# Binder replacements at the surface of a Sphingomonadales DUF1330 protein

Target, a DUF1330 domain-containing protein from Sphingomonadales (possibly one domain of it): MTAYLIVTARIDDPDAFAAYVEAVQPLIAEHGGKLVGRGTPPVVLEGDWPWHTVGVLTFPSMEAAERFWHSPEYVEVKKLREGNSQFQVLLAQANA

Starting binder, a 64-residue minibinder: SLREDIEKLLRLGEHFSMFINMAEEVEERGRPSSKEEKEYYEKLAEAFKKRFEEKLEEILEKLQ

The predicted pose of the binder on its target:
Amino acid sequence: MTAYLIVTARIDDPDAFAAYVEAVQPLIAEHGGKLVGRGTPPVVLEGDWPWHTVGVLTFPSMEAAERFWHSPEYVEVKKLREGNSQFQVLLAQANA
Amino acid sequence: SLREDIEKLLRLGEHFSMFINMAEEVEERGRPSSKEEKEYYEKLAEAFKKRFEEKLEEILEKLQ
Repeated sequence: MTAYLIVTARIDDPDAFAAYVEAVQPLIAEHGGKLVGRGTPPVVLEGDWPWHTVGVLTFPSMEAAERFWHSPEYVEVKKLREGNSQFQVLLAQANA
Repeated sequence: SLREDIEKLLRLGEHFSMFINMAEEVEERGRPSSKEEKEYYEKLAEAFKKRFEEKLEEILEKLQ
């Protein structure tokens, strides 16, 4: 059952973010993750949404997504974005 | 390997193009914050452009 990793972010340091993206992409792929669609700027239809970077990834299962998220390799890569960006990340399963 | 290097280069180029397109789209929307939003996406694009150029030079040096 497909799992969705939903990321919203405000990037304070673009160079650090680019380094993070470059390092995280092979880890995402190793766990079967894929970026859904090509990003466009979000359109806020309701509410106050200060975050201008939105990404959606799919994983083949909740287990695959959680294995990626908790892997020692991702824990190290995540440090590249800590303290220099604001991230909110949700993991949700596609409906059975 | 050279294939892995090329794949990394392509992904960097894709991110560069994506953020350039986002910058242009917010400018076309014409909201009061469109100038700040454009600059936000342009700074992101520049970061990926810089990494693309560095990776390209690395690959070209290997092919010498």

The site combines a helical stretch of the target (P14 to I28), a loop around G39, T40 and P41, and strand residues I11, H52 and T53. The binder's first helix runs from target E22 and V21 to the loop, while its second lies across H52, I11 and the helical stretch.

All structures and binding outcomes here come from prediction, not measurement. Each design is compared with the baseline, the top-ranked design up to that point. Replacements always refer to the binder.

## F48->Y

Binder F48, on the second helix, rests against target F17, A18 and V21. With tyrosine there, predicted affinity falls sharply. Y48 keeps only target A18, and nearby salt bridges rearrange, with binder R51 switching from target E22 to D15. The added hydroxyl is probably hard to accommodate in this nonpolar patch. F48 stays.

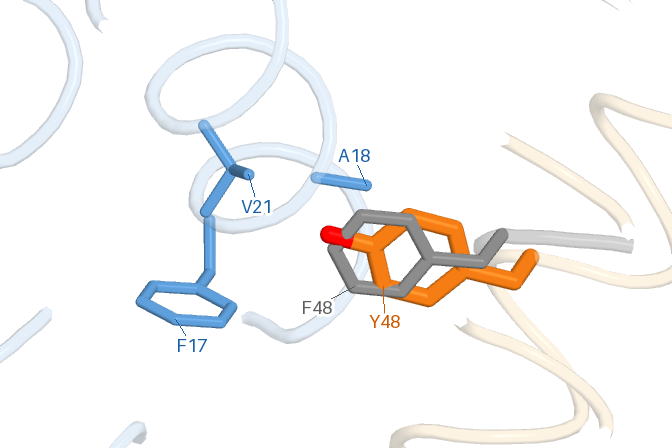
F48->Y beside target F17, A18 and V21, with the old side chain in gray, the new one in orange and target residues in blue. Only one of the repeated predictions is pictured each time, with dashes for its possible hydrogen bonds; the text goes by what most predictions agree on, which may be fewer bonds.

## K49->R

Binder K49, also on the second helix, has no lasting contact with the target. The design ranks level with the baseline. Arginine finds no partner either, so exchanging these positive side chains seems immaterial, and lysine remains.

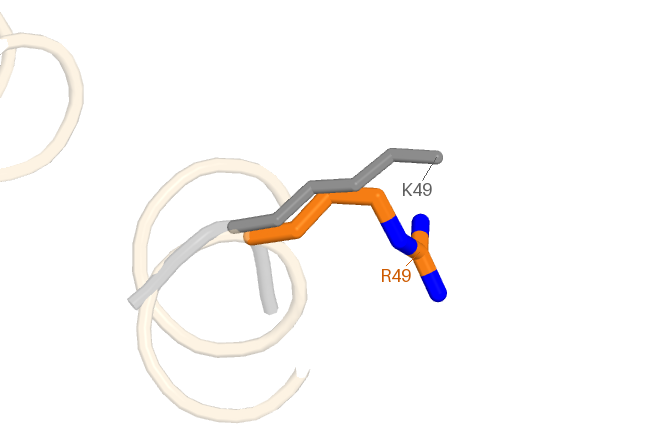
K49->R, with no target residue near enough to be drawn.

## L12->V and E25->Y

On the first helix, binder L12 touches target E22 and binder E25 lies against target P41. The pair comes out behind in the prediction and is dropped. V12 still reaches E22, and Y25 spreads over target T40 and P41. However, binder M22 loses target G39, and binder R29 loses its hydrogen bond to the P41 backbone. The ring may disturb the fit along the loop, though valine could share the blame.

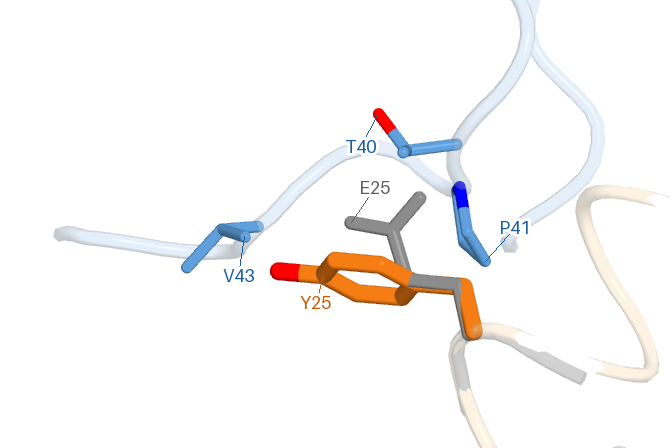
E25->Y next to target T40, P41 and V43.

## E14->D and R51->L

Binder E14, on the first helix, only grazes target R38. Binder R51, on the second, covers target A18 and A19 and forms a salt bridge with E22. Predicted affinity is essentially unchanged, and the baseline stands. D14 is out of contact and L51 retains only A18, which suggests that the salt bridge is dispensable.

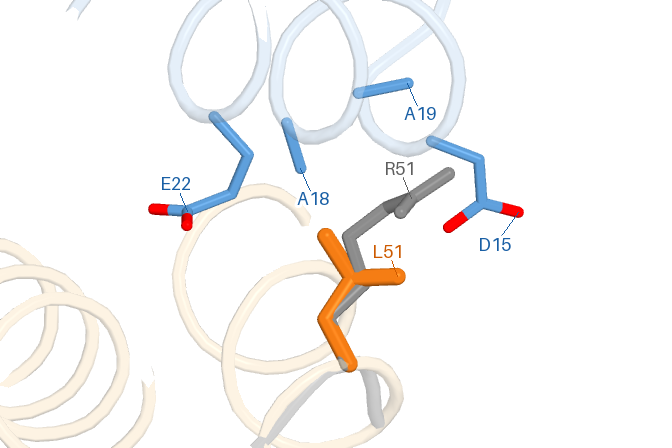
R51->L with target D15, A18, A19 and E22.

## N21->D and E37->L

Binder N21, on the first helix, makes no regular contact, while binder E37, on the second, leans on target H52. This design ranks better and becomes the baseline.

D21 forms a salt bridge with target R38, which also gains hydrogen bonds from binder S17 and contact with binder M18. L37 stays against H52. An acid plausibly holds the arginine in place, and leucine may cover the histidine ring without the cost of shielding a charge from water. Their separate contributions are unknown.

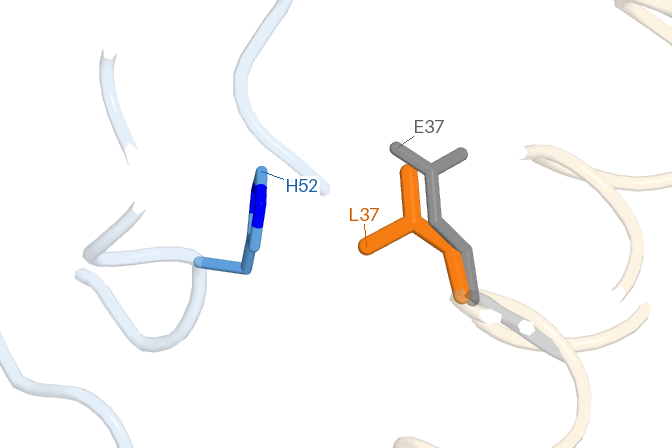
E37->L against target H52.

## E25->R

Binder E25 sits against target P41, and this time it changes alone. The replacement is expected to hurt, so glutamate stays. R25 reaches target T40 as well as P41, but binder M18 loses target R38, and binder R29 loses a hydrogen bond to the P42 backbone. As with tyrosine, a larger side chain without the negative charge seems to suit this loop less well.

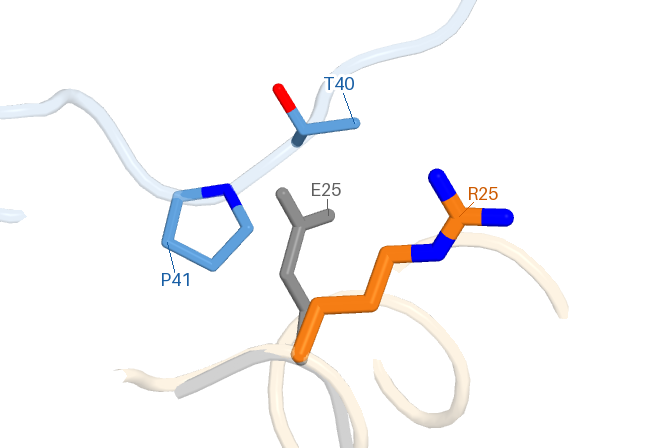
E25->R alongside target T40 and P41.

## R11->W

Binder R11, on the first helix, just brushes target Q25. Predicted affinity rises with tryptophan, which is carried forward.

W11 lies against target V21, Q25, I28 and L35 and hydrogen-bonds to the V21 backbone. Binder K8 now meets target E22 and P26, and binder F19 meets T53, although M18 and R29 each give up some contact with the loop. The likely benefit is that a broad ring covers a largely nonpolar patch that arginine left unused.

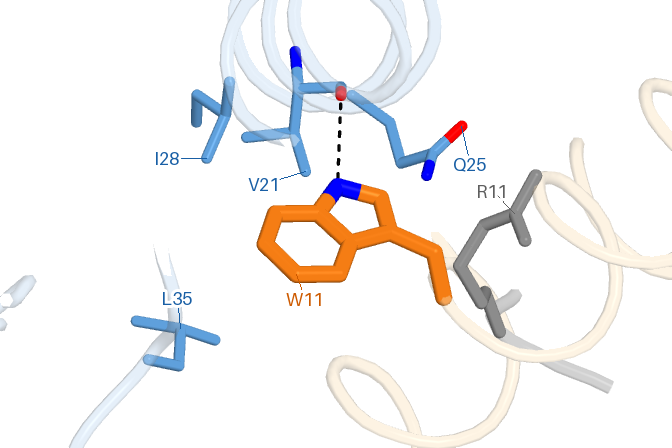
R11->W among target V21, Q25, I28 and L35.

## L37->F

Binder L37 rests on target H52. Phenylalanine ranks worse, and leucine is kept. F37 touches the same histidine and gains no other partner, so the contacts do not explain the decline. The rigid ring may simply fit less comfortably.

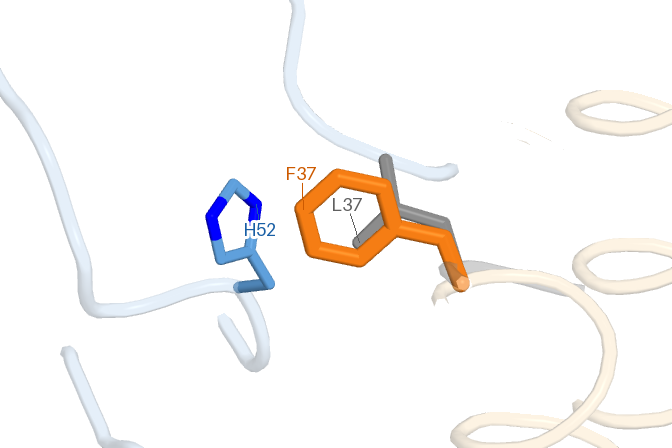
L37->F at target H52.

## R29->A

Binder R29, at the end of the first helix, lies against target P41 and hydrogen-bonds to its backbone. The prediction shows no real difference with alanine, and the baseline is retained. A29 is out of contact, so the arginine's interactions apparently add little. Losing them is therefore a weak explanation for the earlier results at binder position 25.

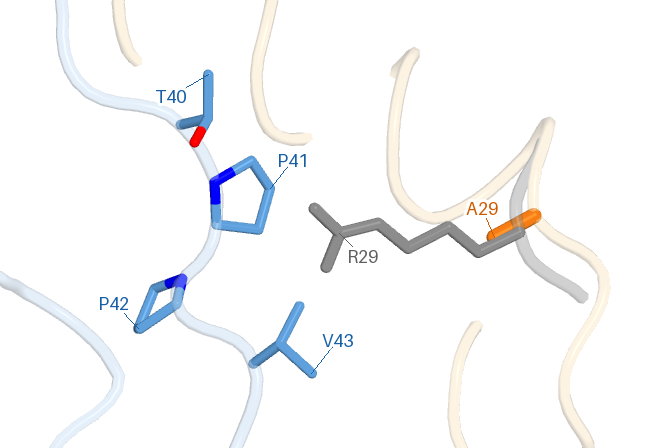
R29->A near target T40, P41, P42 and V43.

## F19->Y and F48->M

Binder F19, on the first helix, contacts target F17 and T53, and binder F48 contacts target F17, A18 and V21. Together the replacements rank about even with the baseline and are not adopted.

Both new residues keep their predecessors' partners, though binder L44 loses target F17 and binder A47 loses D15. Set beside F48->Y, this suggests that position 48 needs a nonpolar side chain that fits, aromatic or not. Position 19 appears to tolerate a hydroxyl, perhaps because target T53 is polar.

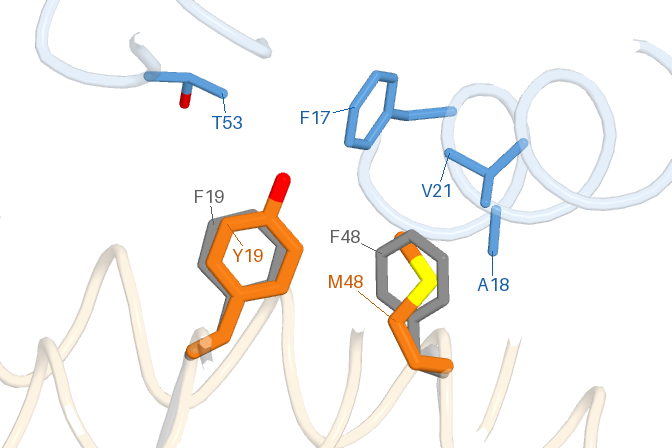
F48->M and F19->Y with target F17, A18, V21 and T53.

## Y41->L

Binder Y41, on the second helix, touches target P41 and H52 and hydrogen-bonds to the H52 backbone. Leucine comes out behind in the prediction, so tyrosine stays. L41 makes only glancing contact with H52, and binder R29 no longer rests against target P41. Leucine probably lacks the reach to span the gap, and it has no hydroxyl for the hydrogen bond.

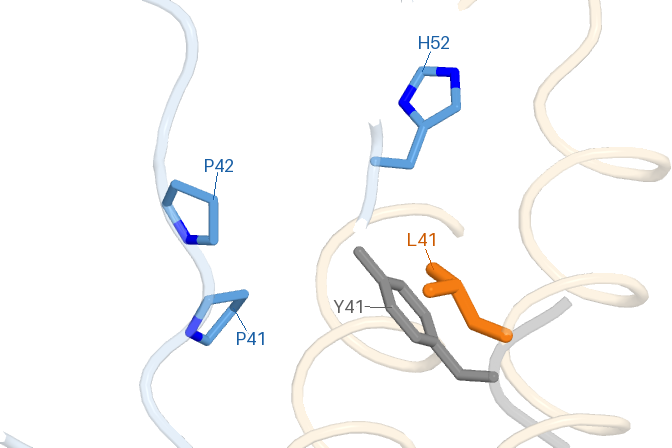
Y41->L near target P41, P42 and H52.

## W11->Y and K50->N

Binder W11 covers target V21, Q25, I28 and L35 and hydrogen-bonds to the V21 backbone. Binder K50, on the second helix, pairs with target D15. Predicted affinity holds roughly steady, leaving the baseline in place.

Y11 keeps V21, Q25 and L35 but gives up I28 and the hydrogen bond, while N50 leaves the interface. Aromatic coverage seems to be the main requirement at position 11, and the D15 salt bridge looks optional.

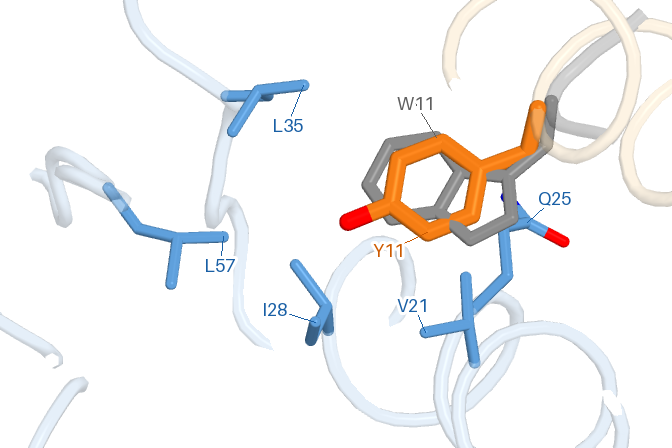
W11->Y with target V21, Q25, I28, L35 and L57.

## Y41->W

Binder Y41 spans target P41 and H52, with its hydrogen bond to the H52 backbone. The tryptophan design ranks far worse and is set aside.

W41 touches target P41, H52 and T53 but lacks that bond. Farther off, binder W11 loses target I28 and its own hydrogen bond, and binder K8 loses P26, suggesting that the bulkier ring shifts the whole binder. With leucine and tryptophan both behind, tyrosine's size and hydroxyl appear well matched to this spot.

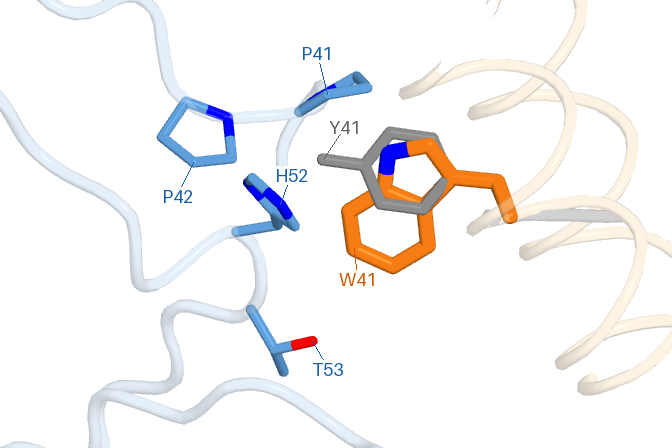
Y41->W beside target P41, P42, H52 and T53.

## H15->V and Y40->M

Binder H15, on the first helix, touches target V21. Binder Y40, on the second, lies against target I11 and H52 and hydrogen-bonds to T53 and the I11 backbone. Predicted affinity drops steeply, and neither replacement is kept.

The binder adopts a different pose, with V15 at target P26 and M40 at target E76 and L80, outside the original site. Removing the tyrosine's hydrogen bonds may release the second helix, but the effect of V15 cannot be separated out.

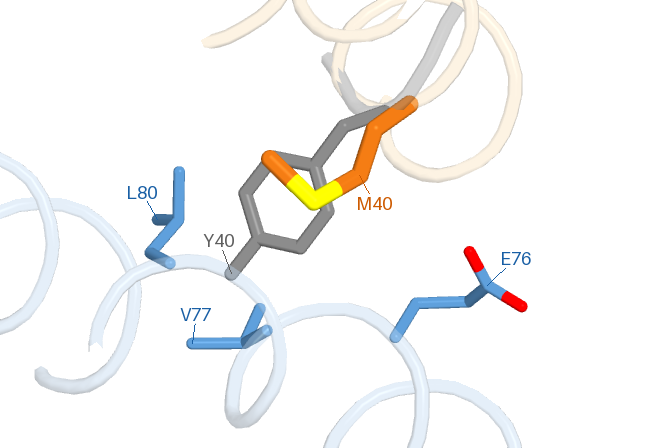
Y40->M near target E76, V77 and L80, with the old binder laid onto the new pose.

## Y40->N and A47->M

Binder Y40 links target I11, H52 and T53, while binder A47, further along the same helix, sits against target P14 and D15. The pair is expected to hurt badly and is discarded. The prediction cannot place this binder reliably, so no new contacts can be assigned. Asparagine may be too short to stand in for tyrosine, methionine may crowd the space alanine occupied, or both.

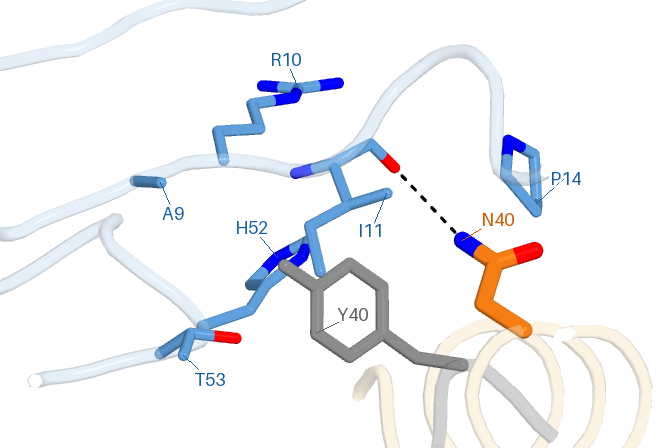
Y40->N with target A9, R10, I11, P14, H52 and T53.

## M18->P and L37->P

Binder M18, in the first helix, contacts target R38, and binder L37, in the second, contacts target H52. This design comes out far behind in the prediction, and the baseline stands.

P18 touches target R38 and G39, but P37 falls out of contact. Binder K8, F19 and V26 lose target P26, F17 and P41, respectively. Proline lacks the backbone NH used in helical hydrogen bonding, so distortion of one or both helices is a likely cause.

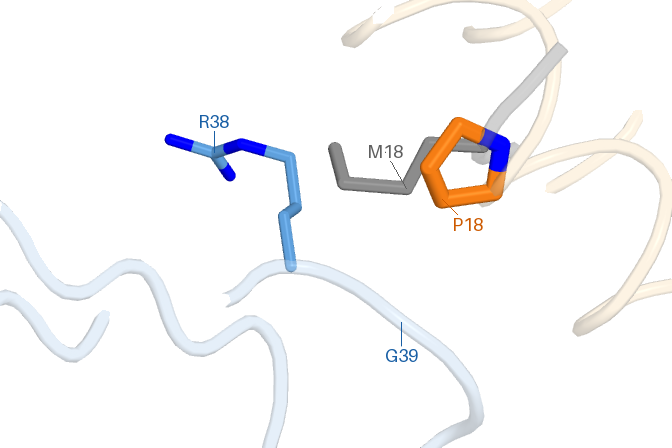
M18->P next to target R38 and G39.

## M18->W and Y40->R

Binder M18 lies against target R38, and binder Y40 is hydrogen-bonded to target I11 and T53. The result ranks much worse, so both original residues stay. The modelled placement is too uncertain to read contacts from. Tryptophan could crowd the loop, but every design lacking Y40 has fallen far behind. That points to the tyrosine, although it is never replaced alone.

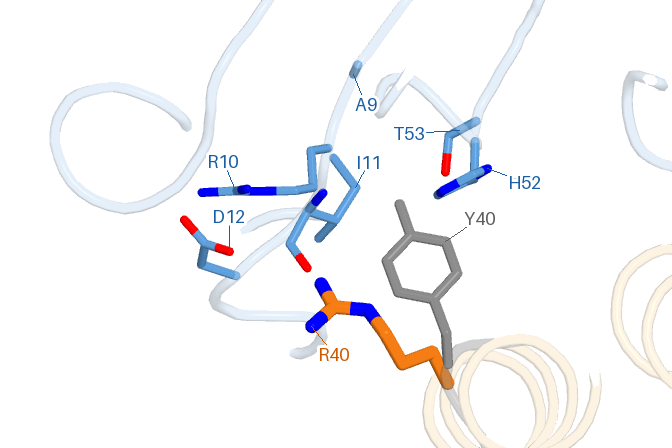
Y40->R near target A9, R10, I11, D12, H52 and T53, with the variant laid onto the earlier design's pose.

## K8->V and S33->D

Binder K8, early in the first helix, touches target E22 and P26. Binder S33, in the loop between the helices, has no stable contact. The design comes out ahead in the prediction, and both replacements are carried forward.

V8 keeps the same partners, D33 remains out of contact, and binder K55 loses a salt bridge with target E22. The contacts offer no clear explanation. Valine may suit the nonpolar P26 ring, or aspartate may steady the binder's loop.

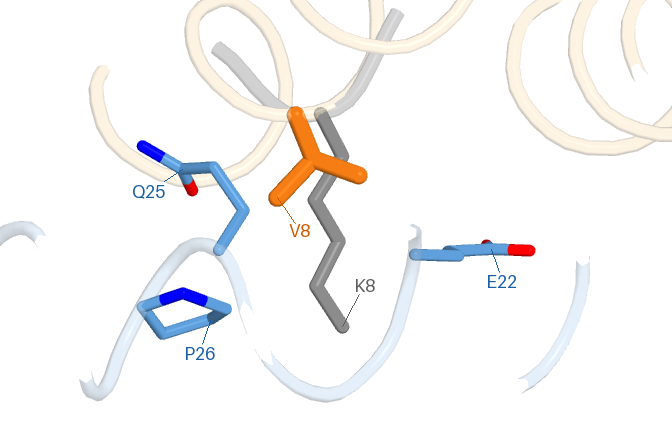
K8->V with target E22, Q25 and P26.

## The final design

Best design overall: SLREDIEVLLWLGEHFSMFIDMAEEVEERGRPDSKELKEYYEKLAEAFKKRFEEKLEEILEKLQ

It carries K8->V, R11->W, N21->D, S33->D and E37->L. It ranks far better than the starting binder, and its interface is predicted with confidence.

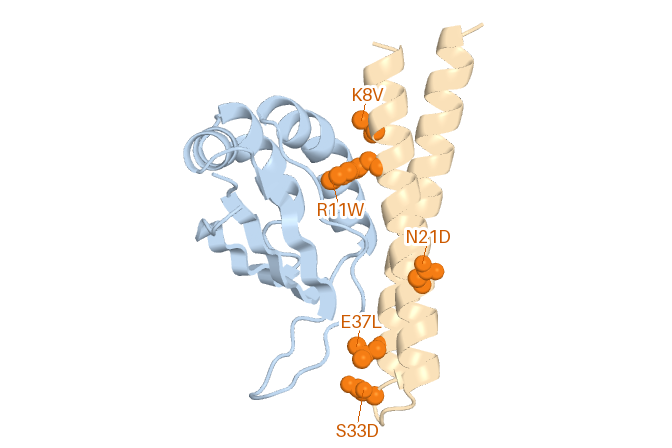
The whole final complex, with the target in pale blue, the binder in pale orange and side chains that differ from the start as orange spheres.

## What this target wants

The predictions favor tyrosines at binder positions 40 and 41, combining ring contact with hydrogen bonds around target I11, H52 and T53. The evidence is direct for Y41 and comes from paired replacements for Y40. They also favor a nonpolar phenylalanine or methionine at 48, against target F17, A18 and V21, and an aromatic residue at 11, over target V21, Q25 and L35.

Around this core, they favor keeping binder E25 beside target P41. Aspartate at 21, facing target R38, is favored together with leucine at 37, as is valine at 8 together with aspartate at 33. Binder positions 29, 49, 50 and 51 appear more forgiving.

The predictions argue against tyrosine at 48, leucine or tryptophan at 41, phenylalanine at 37, large side chains at 25, prolines within the helices and giving up Y40. Reaching more target residues is not enough, as the designs with Y25, R25 and W41 all rank worse.